User: The target is a ParB N-terminal domain-containing protein from Ruminococcus: MNTPQFDLGAMLSAPQTAIQQIPCDQLKPYHNHKFELYSGERLEDMVASIKENGVLSPIIVQPIEDGYEILIGHNRWNASKLAGLPTVPAIVKTGLTEDEAEMYVIESNVMQRGAPFPVK
The starting design is an 88-residue minibinder: SLLKKAIDALEKWFKEMMKDLLKRVKNKKSKKRARALMHQYFDDIIDQIQANVIFLPDEIKKKLLEVFRELLGEFKKYMAEIKKEFDQ

Computed backbone of the complex, before any changes:
């Protein structure tokens, strides 16, 4: 069961996107992705929750020649593999320029690492 | 205006997320399982905000994130209340 979805895209005339189930082995981390994945207790919690509840929110990916490249959700992808899931729910963004794709990745990293939010 | 509509959507969505979390957490049998679920909700909330603010004009993004920061304070209060209920 998916969580409620926040979608401002309709207000910005963005194209509608559907959630797809993508095999974990077709997903690759972003090619310039340099931040650390969860480890220790944080990773164990994520894996346990995914085993019990499934992946609650889709990851965001873009197509590449041989599969899909992750823009947001590297930790959920990693935890899903460790949980033994065959697929991960994903939203596929097409037609992104390199700069636009990098904005997804950079913004995600800033939000998790240096944002004023209580995540640490 | 676009800002007003974006704030209204954020607040409505956040309330729905909190209601959904509360419903799921009260069915958990242990603190560890409840904590694990709350961590996934937190990551989901952050990821969904990030995905929706990327291409917003900087002025709107800044103001929307300010509202979101206040909502996260309410999330922490909800987390504390859920922990207290769970500990009973």
């Amino acid at each position: 069961m998916n969580t409620p979805q926040f979608d401002l895209g309709a207000m910005l005339s963005a194209p509608q996107t559907a959630i797809q189930q993508i095999p974990c082995d077709q997903l690759k981390p972003y090619h310039n992705h340099k931040f650390e994945l969860y480890s220790g207790e944080r990773l164990e919690d994520m894996v346990a929750s995914i085993k019990e509840n499934g992946v609650l929110s889709p990851i965001i990916v873009q197509p590449i020649e041989d599969g899909y490249e992750i823009l947001i959700g590297h930790n959920r992808w990693n935890a899903s593999k460790l949980a033994g899931l065959p697929t991960v729910p994903a939203i596929v963004k097409t037609g992104l320029t390199e700069d636009e794709a990098e904005m997804y990745v950079i913004e995600s990293n800033v939000m998790q690492r240096g944002a004023p939010f209580p995540v640490k | 205006s676009l800002l007003k509509k974006a704030i209204d959507a954020l607040e409505k969505w956040f309330k729905e997320m909190m209601k959904d979390l509360l419903k799921r957490v009260k069915n958990k049998k242990s603190k560890k399982r409840a904590r694990a679920l709350m961590h996934q909700y937190f990551d989901d909330i952050i990821d969904q905000i990030q995905a929706n603010v990327i291409f917003l004009p900087d002025e709107i993004k800044k103001k929307l994130l300010e509202v979101f920061r206040e909502l996260l304070g309410e999330f922490k209060k909800y987390m504390a209340e859920i922990k207290k209920e769970f500990d009973q």
Where do they meet?

Reply: All structures and binding outcomes here are computed, not measured. The binder's helix 1 lies against the target's N-terminal segment, around Pro4, Phe6 and Met11. Helix 2 crosses the target's charged Asp45 and Arg76 and nonpolar Ile72 and Met111, while helix 3 reaches target Phe117.

User: The first trial is A6M in helix 1, where the alanine grazes target Leu8 and Met11. Is the prediction a gain, a loss or no change?

Reply: A gain, so this becomes the baseline, the design that later substitutions build on. Methionine packs against target Leu8, Met11 and Leu12, probably filling nonpolar space that alanine leaves empty.

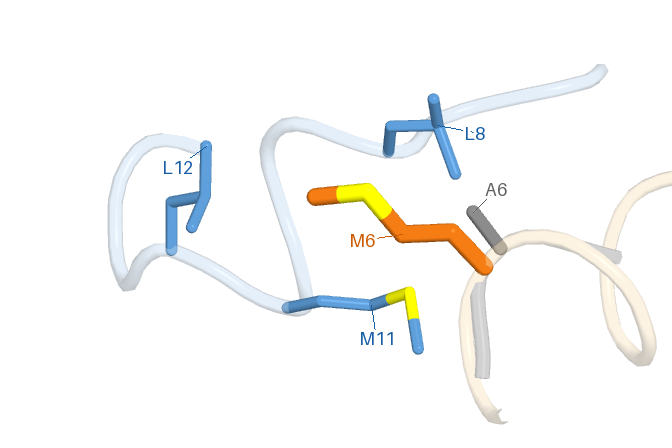
A6M, with the old side chain gray, the new one orange, and target Leu8, Met11 and Leu12 blue. Dashes in these pictures mark polar contacts in a single prediction; some don't hold up in repeat predictions, and the text doesn't count them.

User: Binder Phe42 in helix 2 rests on target Pro116. Would F42Y be expected to raise or lower binding?

Reply: Lower it, most likely by a lot. No reliable bound arrangement emerges; perhaps the added hydroxyl has no room or partner.

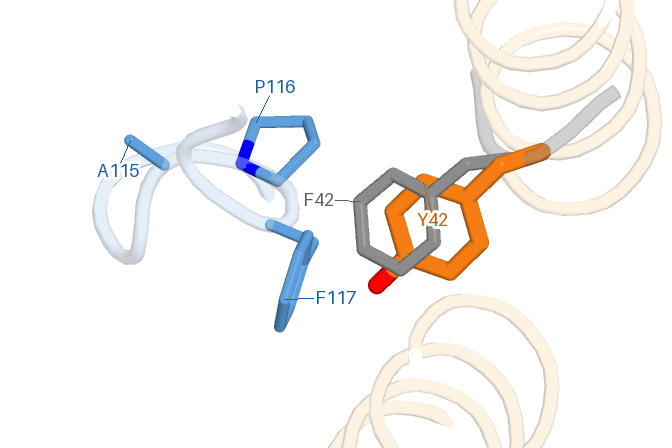
F42Y beside target Ala115, Pro116 and Phe117.

User: Next come K28N, R35K and K76E. The binder's loop residue Lys28 engages target Glu52 and Asn53, its Arg35 pairs with target Asp45, and its Lys76 has no steady partner. Is this variant predicted to bind more strongly?

Reply: No, more weakly. Binder Lys35 pairs with target Glu41 and binder Glu76 touches target Pro118, but position 28 loses its salt bridge and hydrogen bond. That may matter, though no substitution is isolated.

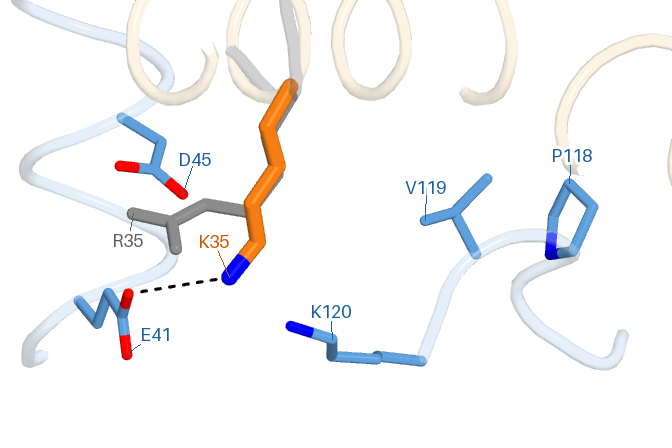
R35K with target Glu41 and Asp45.

User: Gain, loss or no change from M6F, R24M, D47I and L64V? Binder Met6 sits on its nonpolar patch, Arg24 hydrogen-bonds to target Asn53, Asp47 engages target Ile72, Arg76 and Gln112, and Leu64 brushes target Leu8.

Reply: A large predicted loss. Phenylalanine keeps methionine's partners, but both hydrogen bonds and the salt bridge to target Arg76 disappear. Leaving that arginine without its acidic partner plausibly contributes.

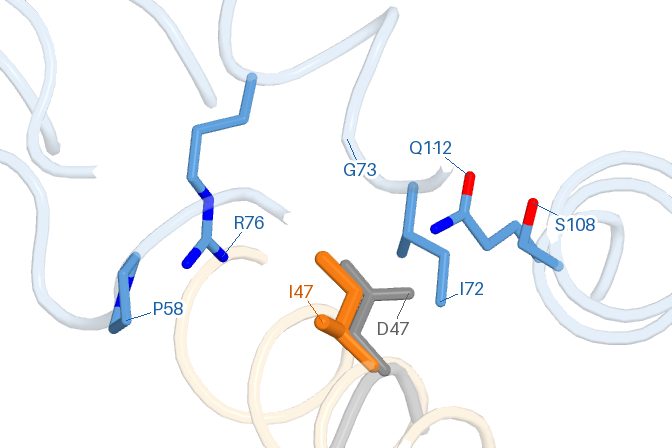
D47I among target Ile72, Arg76 and Gln112.

User: Would D47K, F55L, L56K and F75Y be expected to raise or lower binding? Binder Asp47 pairs with target Arg76, Phe55 lies on target Glu100, Met103 and Tyr104, Leu56 skims target Leu8, and Phe75 meets target Phe117.

Reply: Lower it sharply, by prediction, with no dependable placement of the binder. Lysine near target Arg76 could be repelled, but the other substitutions may share the blame.

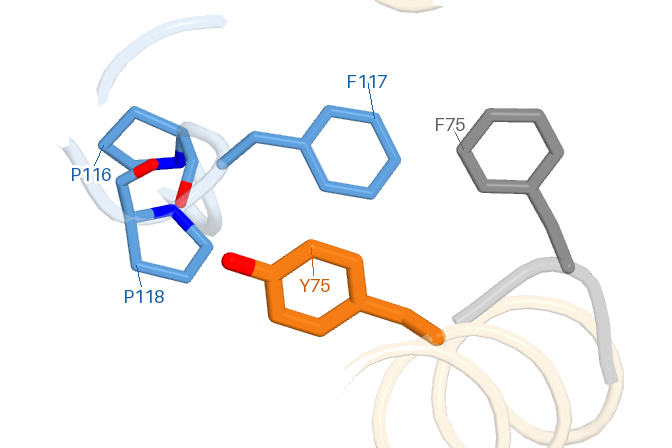
F75Y laid onto the earlier design's pose, near target Pro116, Phe117 and Pro118.

User: Binder Gln48 and Asn52 hydrogen-bond to the target's backbone across Pro4, Phe6 and Leu8, and binder Leu64 brushes that leucine. Is a variant with Q48R, N52R and L64Y modelled as stronger than the baseline?

Reply: No, it is predicted to be far weaker, and its position is uncertain. Long arginines probably cannot reproduce the short amides' backbone bonds, though the tyrosine may also hurt.

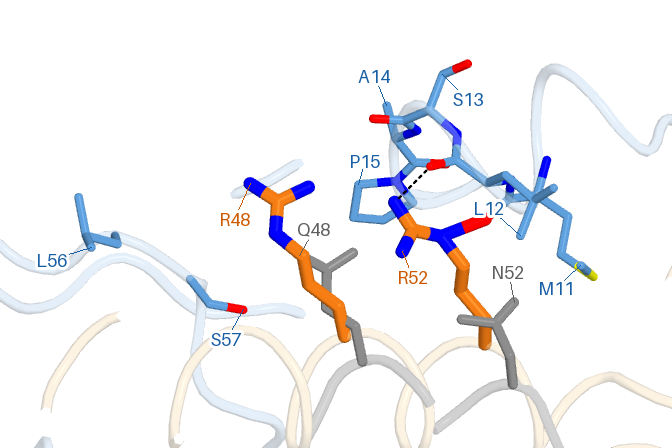
Q48R and N52R with target Met11, Leu12, Leu56 and Ser57.

User: Binder Ile46 in helix 2 leans on target Met111. Gain, loss or no change from I46H?

Reply: A predicted loss. Histidine contacts target Arg113 instead, and helix 1's contacts rearrange. The polar ring seems a poorer match for methionine.

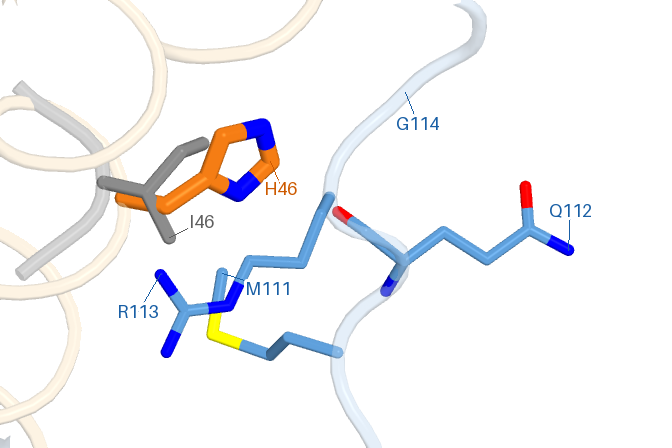
I46H near target Met111 and Arg113.

User: Are K5R, D20N, I45M and I54V predicted to raise or lower binding? Binder Lys5 touches target Met11, Asp20 touches target Pro4, Ile45 has no lasting contact, and Ile54 meets target Met103, Tyr104 and Glu107.

Reply: Raise it, most likely, and all four join the baseline. Valine keeps target Met103 and Tyr104, while binder Asp43 gains a salt bridge to target Arg76. The substituted residues gain no partners, so their contacts don't explain the improvement.

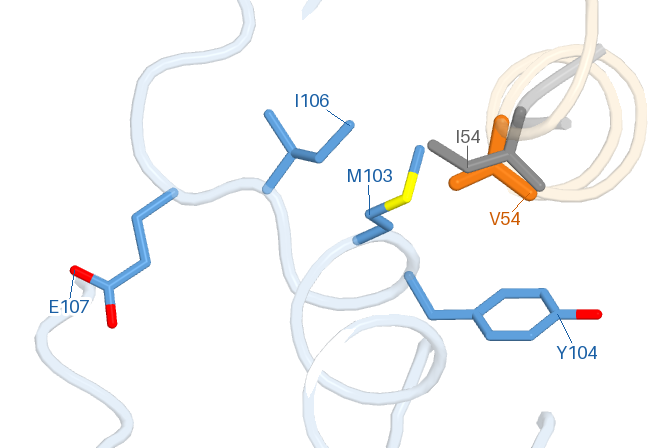
I54V against target Met103, Tyr104 and Glu107.

User: Binder Lys83 in helix 3 just reaches target Pro118. Is the K83R variant expected to be stronger?

Reply: No, equivalent as modelled, so the baseline stands. Arginine settles on target Phe117 as binder Phe75 loses it, possibly an even trade.

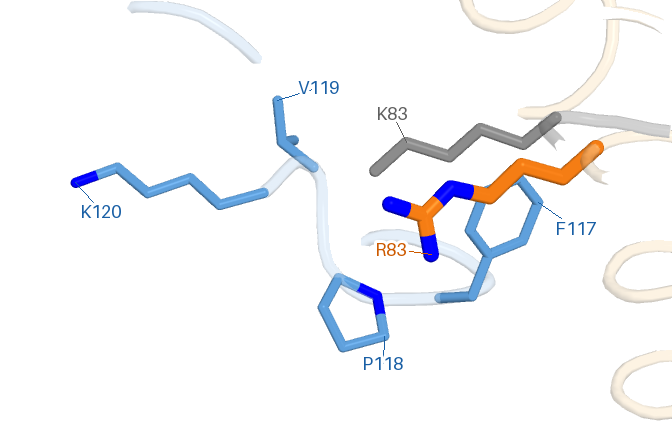
K83R with target Phe117 and Pro118.

User: Gain, loss or no change from Q40D, D44T and I49V in helix 2? Binder Gln40 hydrogen-bonds to target Ser49 and the backbone of Gly54 and Leu56. Binder Asp44 bonds to target Thr3 and Ser57, and binder Ile49 touches target Phe6.

Reply: A computed gain, and all three are kept. Binder Asp40 forms a salt bridge with target Arg76, the threonine hydrogen-bonds to that arginine, and the valine stays on target Phe6. Better pairing of the arginine is a likely reason.

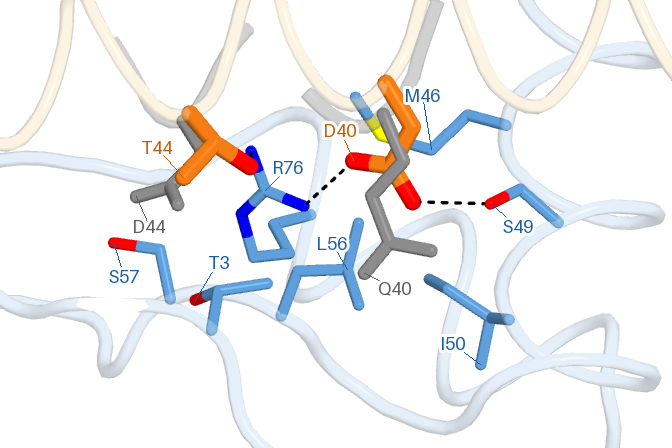
Q40D and D44T with target Ser49, Ser57 and Arg76.

User: Would the reversal D40Q, replacing that partner of target Arg76, be expected to raise or lower binding?

Reply: Lower it, most likely. Glutamine regains its backbone bonds, but neither it nor binder Thr44 now bonds to target Arg76. This isolates aspartate's advantage in this background, presumably its charge.

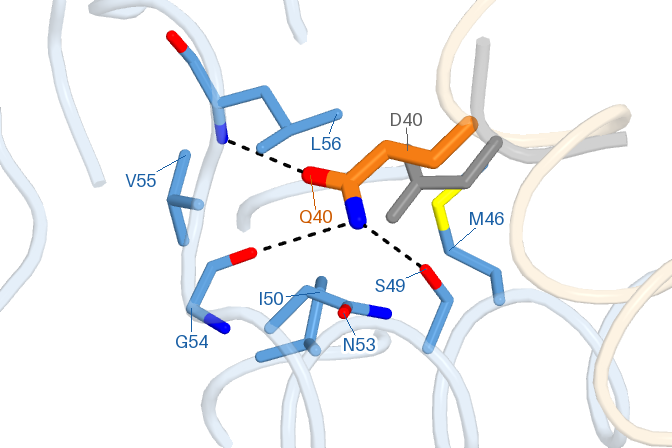
D40Q with target Ser49, Gly54 and Leu56.

User: Binder Glu16 touches target Pro4, Gln50 meets target Glu107, Ser108 and Met111, and Leu72 lacks a steady contact. Are E16Q, Q50W and L72Y predicted to make a stronger binder?

Reply: No, the prediction is about equal, and they are not kept. Tryptophan reaches target Met103 and Tyr104, and tyrosine reaches target Pro116 and Phe117, while binder Phe42 loses target Ala115. The effects may cancel.

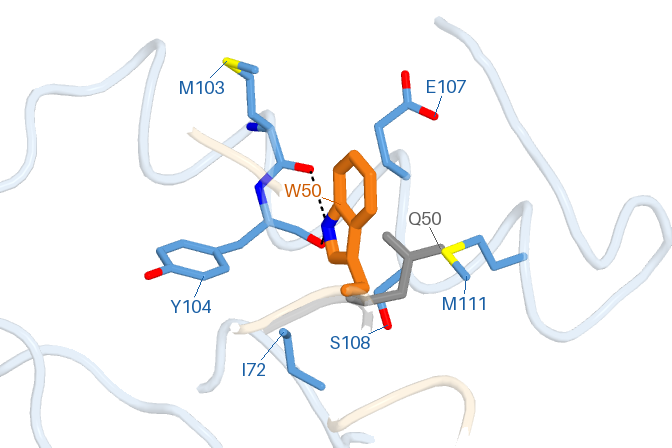
Q50W among target Tyr104, Glu107 and Met111.

User: Gain, loss or no change from L2V, L10I, R33Q and A36V? In order, the old residues graze target Met11, rest on target Phe6, graze target Glu52 and rest on target Asp45.

Reply: A predicted loss. Binder Val36 adds target Ala48 and Ser49, and binder Gln33 lies against target Glu52, but binder Gln48 loses a hydrogen bond to target Ser57. These contacts offer no clear cause.

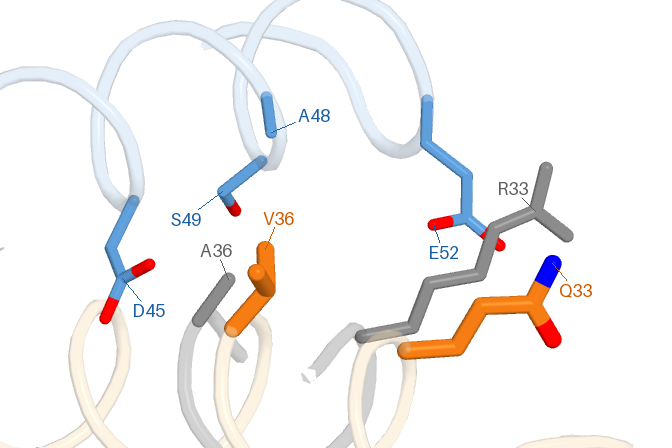
A36V and R33Q with target Asp45, Ala48, Ser49 and Glu52.

User: Binder Gln50 hydrogen-bonds to the backbone of target Glu107, beside Ser108 and Met111. Would Q50T be expected to raise or lower binding?

Reply: Raise it, most likely, making a new baseline. Threonine gives up that bond but adds target Ile72. Its branched side chain may fit a spot that neither glutamine nor tryptophan fills.

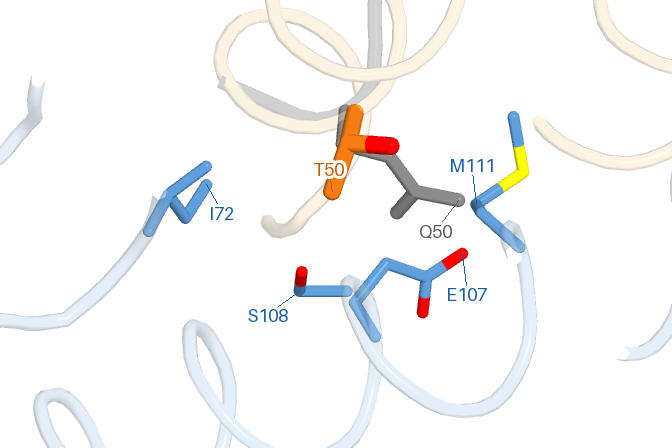
Q50T among target Ile72, Glu107, Ser108 and Met111.

User: Is a variant with A9K, H39N and N52G predicted to be stronger? Binder Ala9 skims target Phe6, Leu8 and Met11. Binder His39 hydrogen-bonds to target Asp45 and Pro118, and binder Asn52 to the backbone of target Phe6 and Leu8.

Reply: No, it is computed to be much weaker. The new residues make only glancing contacts, and the binder shifts. Losing those hydrogen bonds probably contributes, and glycine may loosen helix 2.

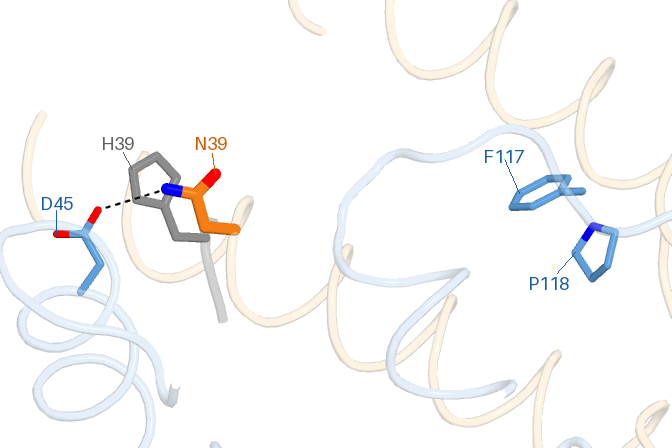
H39N with target Asp45, Phe117 and Pro118.

User: Binder Ile46 now contacts target Met111 and Ala115. Gain, loss or no change from I46K?

Reply: A large predicted loss, with no trustworthy model of the complex. Together with the histidine result, this suggests the site needs a nonpolar side chain.

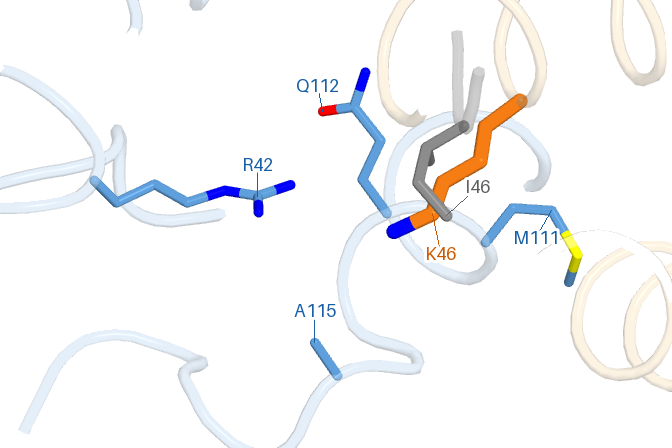
I46K near target Arg42, Met111 and Ala115.

User: Which design is best overall?

Reply: The one carrying K5R, A6M, D20N, Q40D, D44T, I45M, I49V, Q50T and I54V: SLLKRMIDALEKWFKEMMKNLLKRVKNKKSKKRARALMHDYFDTMIDQVTANVVFLPDEIKKKLLEVFRELLGEFKKYMAEIKKEFDQ
Its interface is confidently modelled, and it is predicted to bind far better than the start.

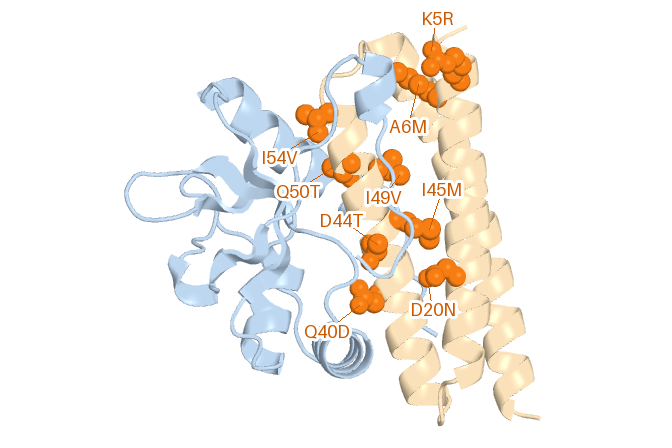
The final complex, target pale blue and binder pale orange, with side chains that differ from the start as orange spheres.

User: What does this target want from a binder?

Reply: The predictions favor a helix 2 that surrounds target Arg76 with acidic and hydrogen-bonding groups: binder Asp40, Thr44 and Asp47, of which only Asp40 is tested alone. They also favor the binder's Met6 against the target's N-terminal leucines, its nonpolar Ile46 on target Met111, its compact Thr50 by target Ile72, and its Phe42 along target Pro116. Grouped substitutions suggest, less firmly, keeping the hydrogen bonds of binder Lys28, His39, Gln48 and Asn52.

They disfavor tyrosine at binder position 42, histidine or lysine at 46, and probably removing the acid at 47. Extra contacts alone do not ensure better predicted binding.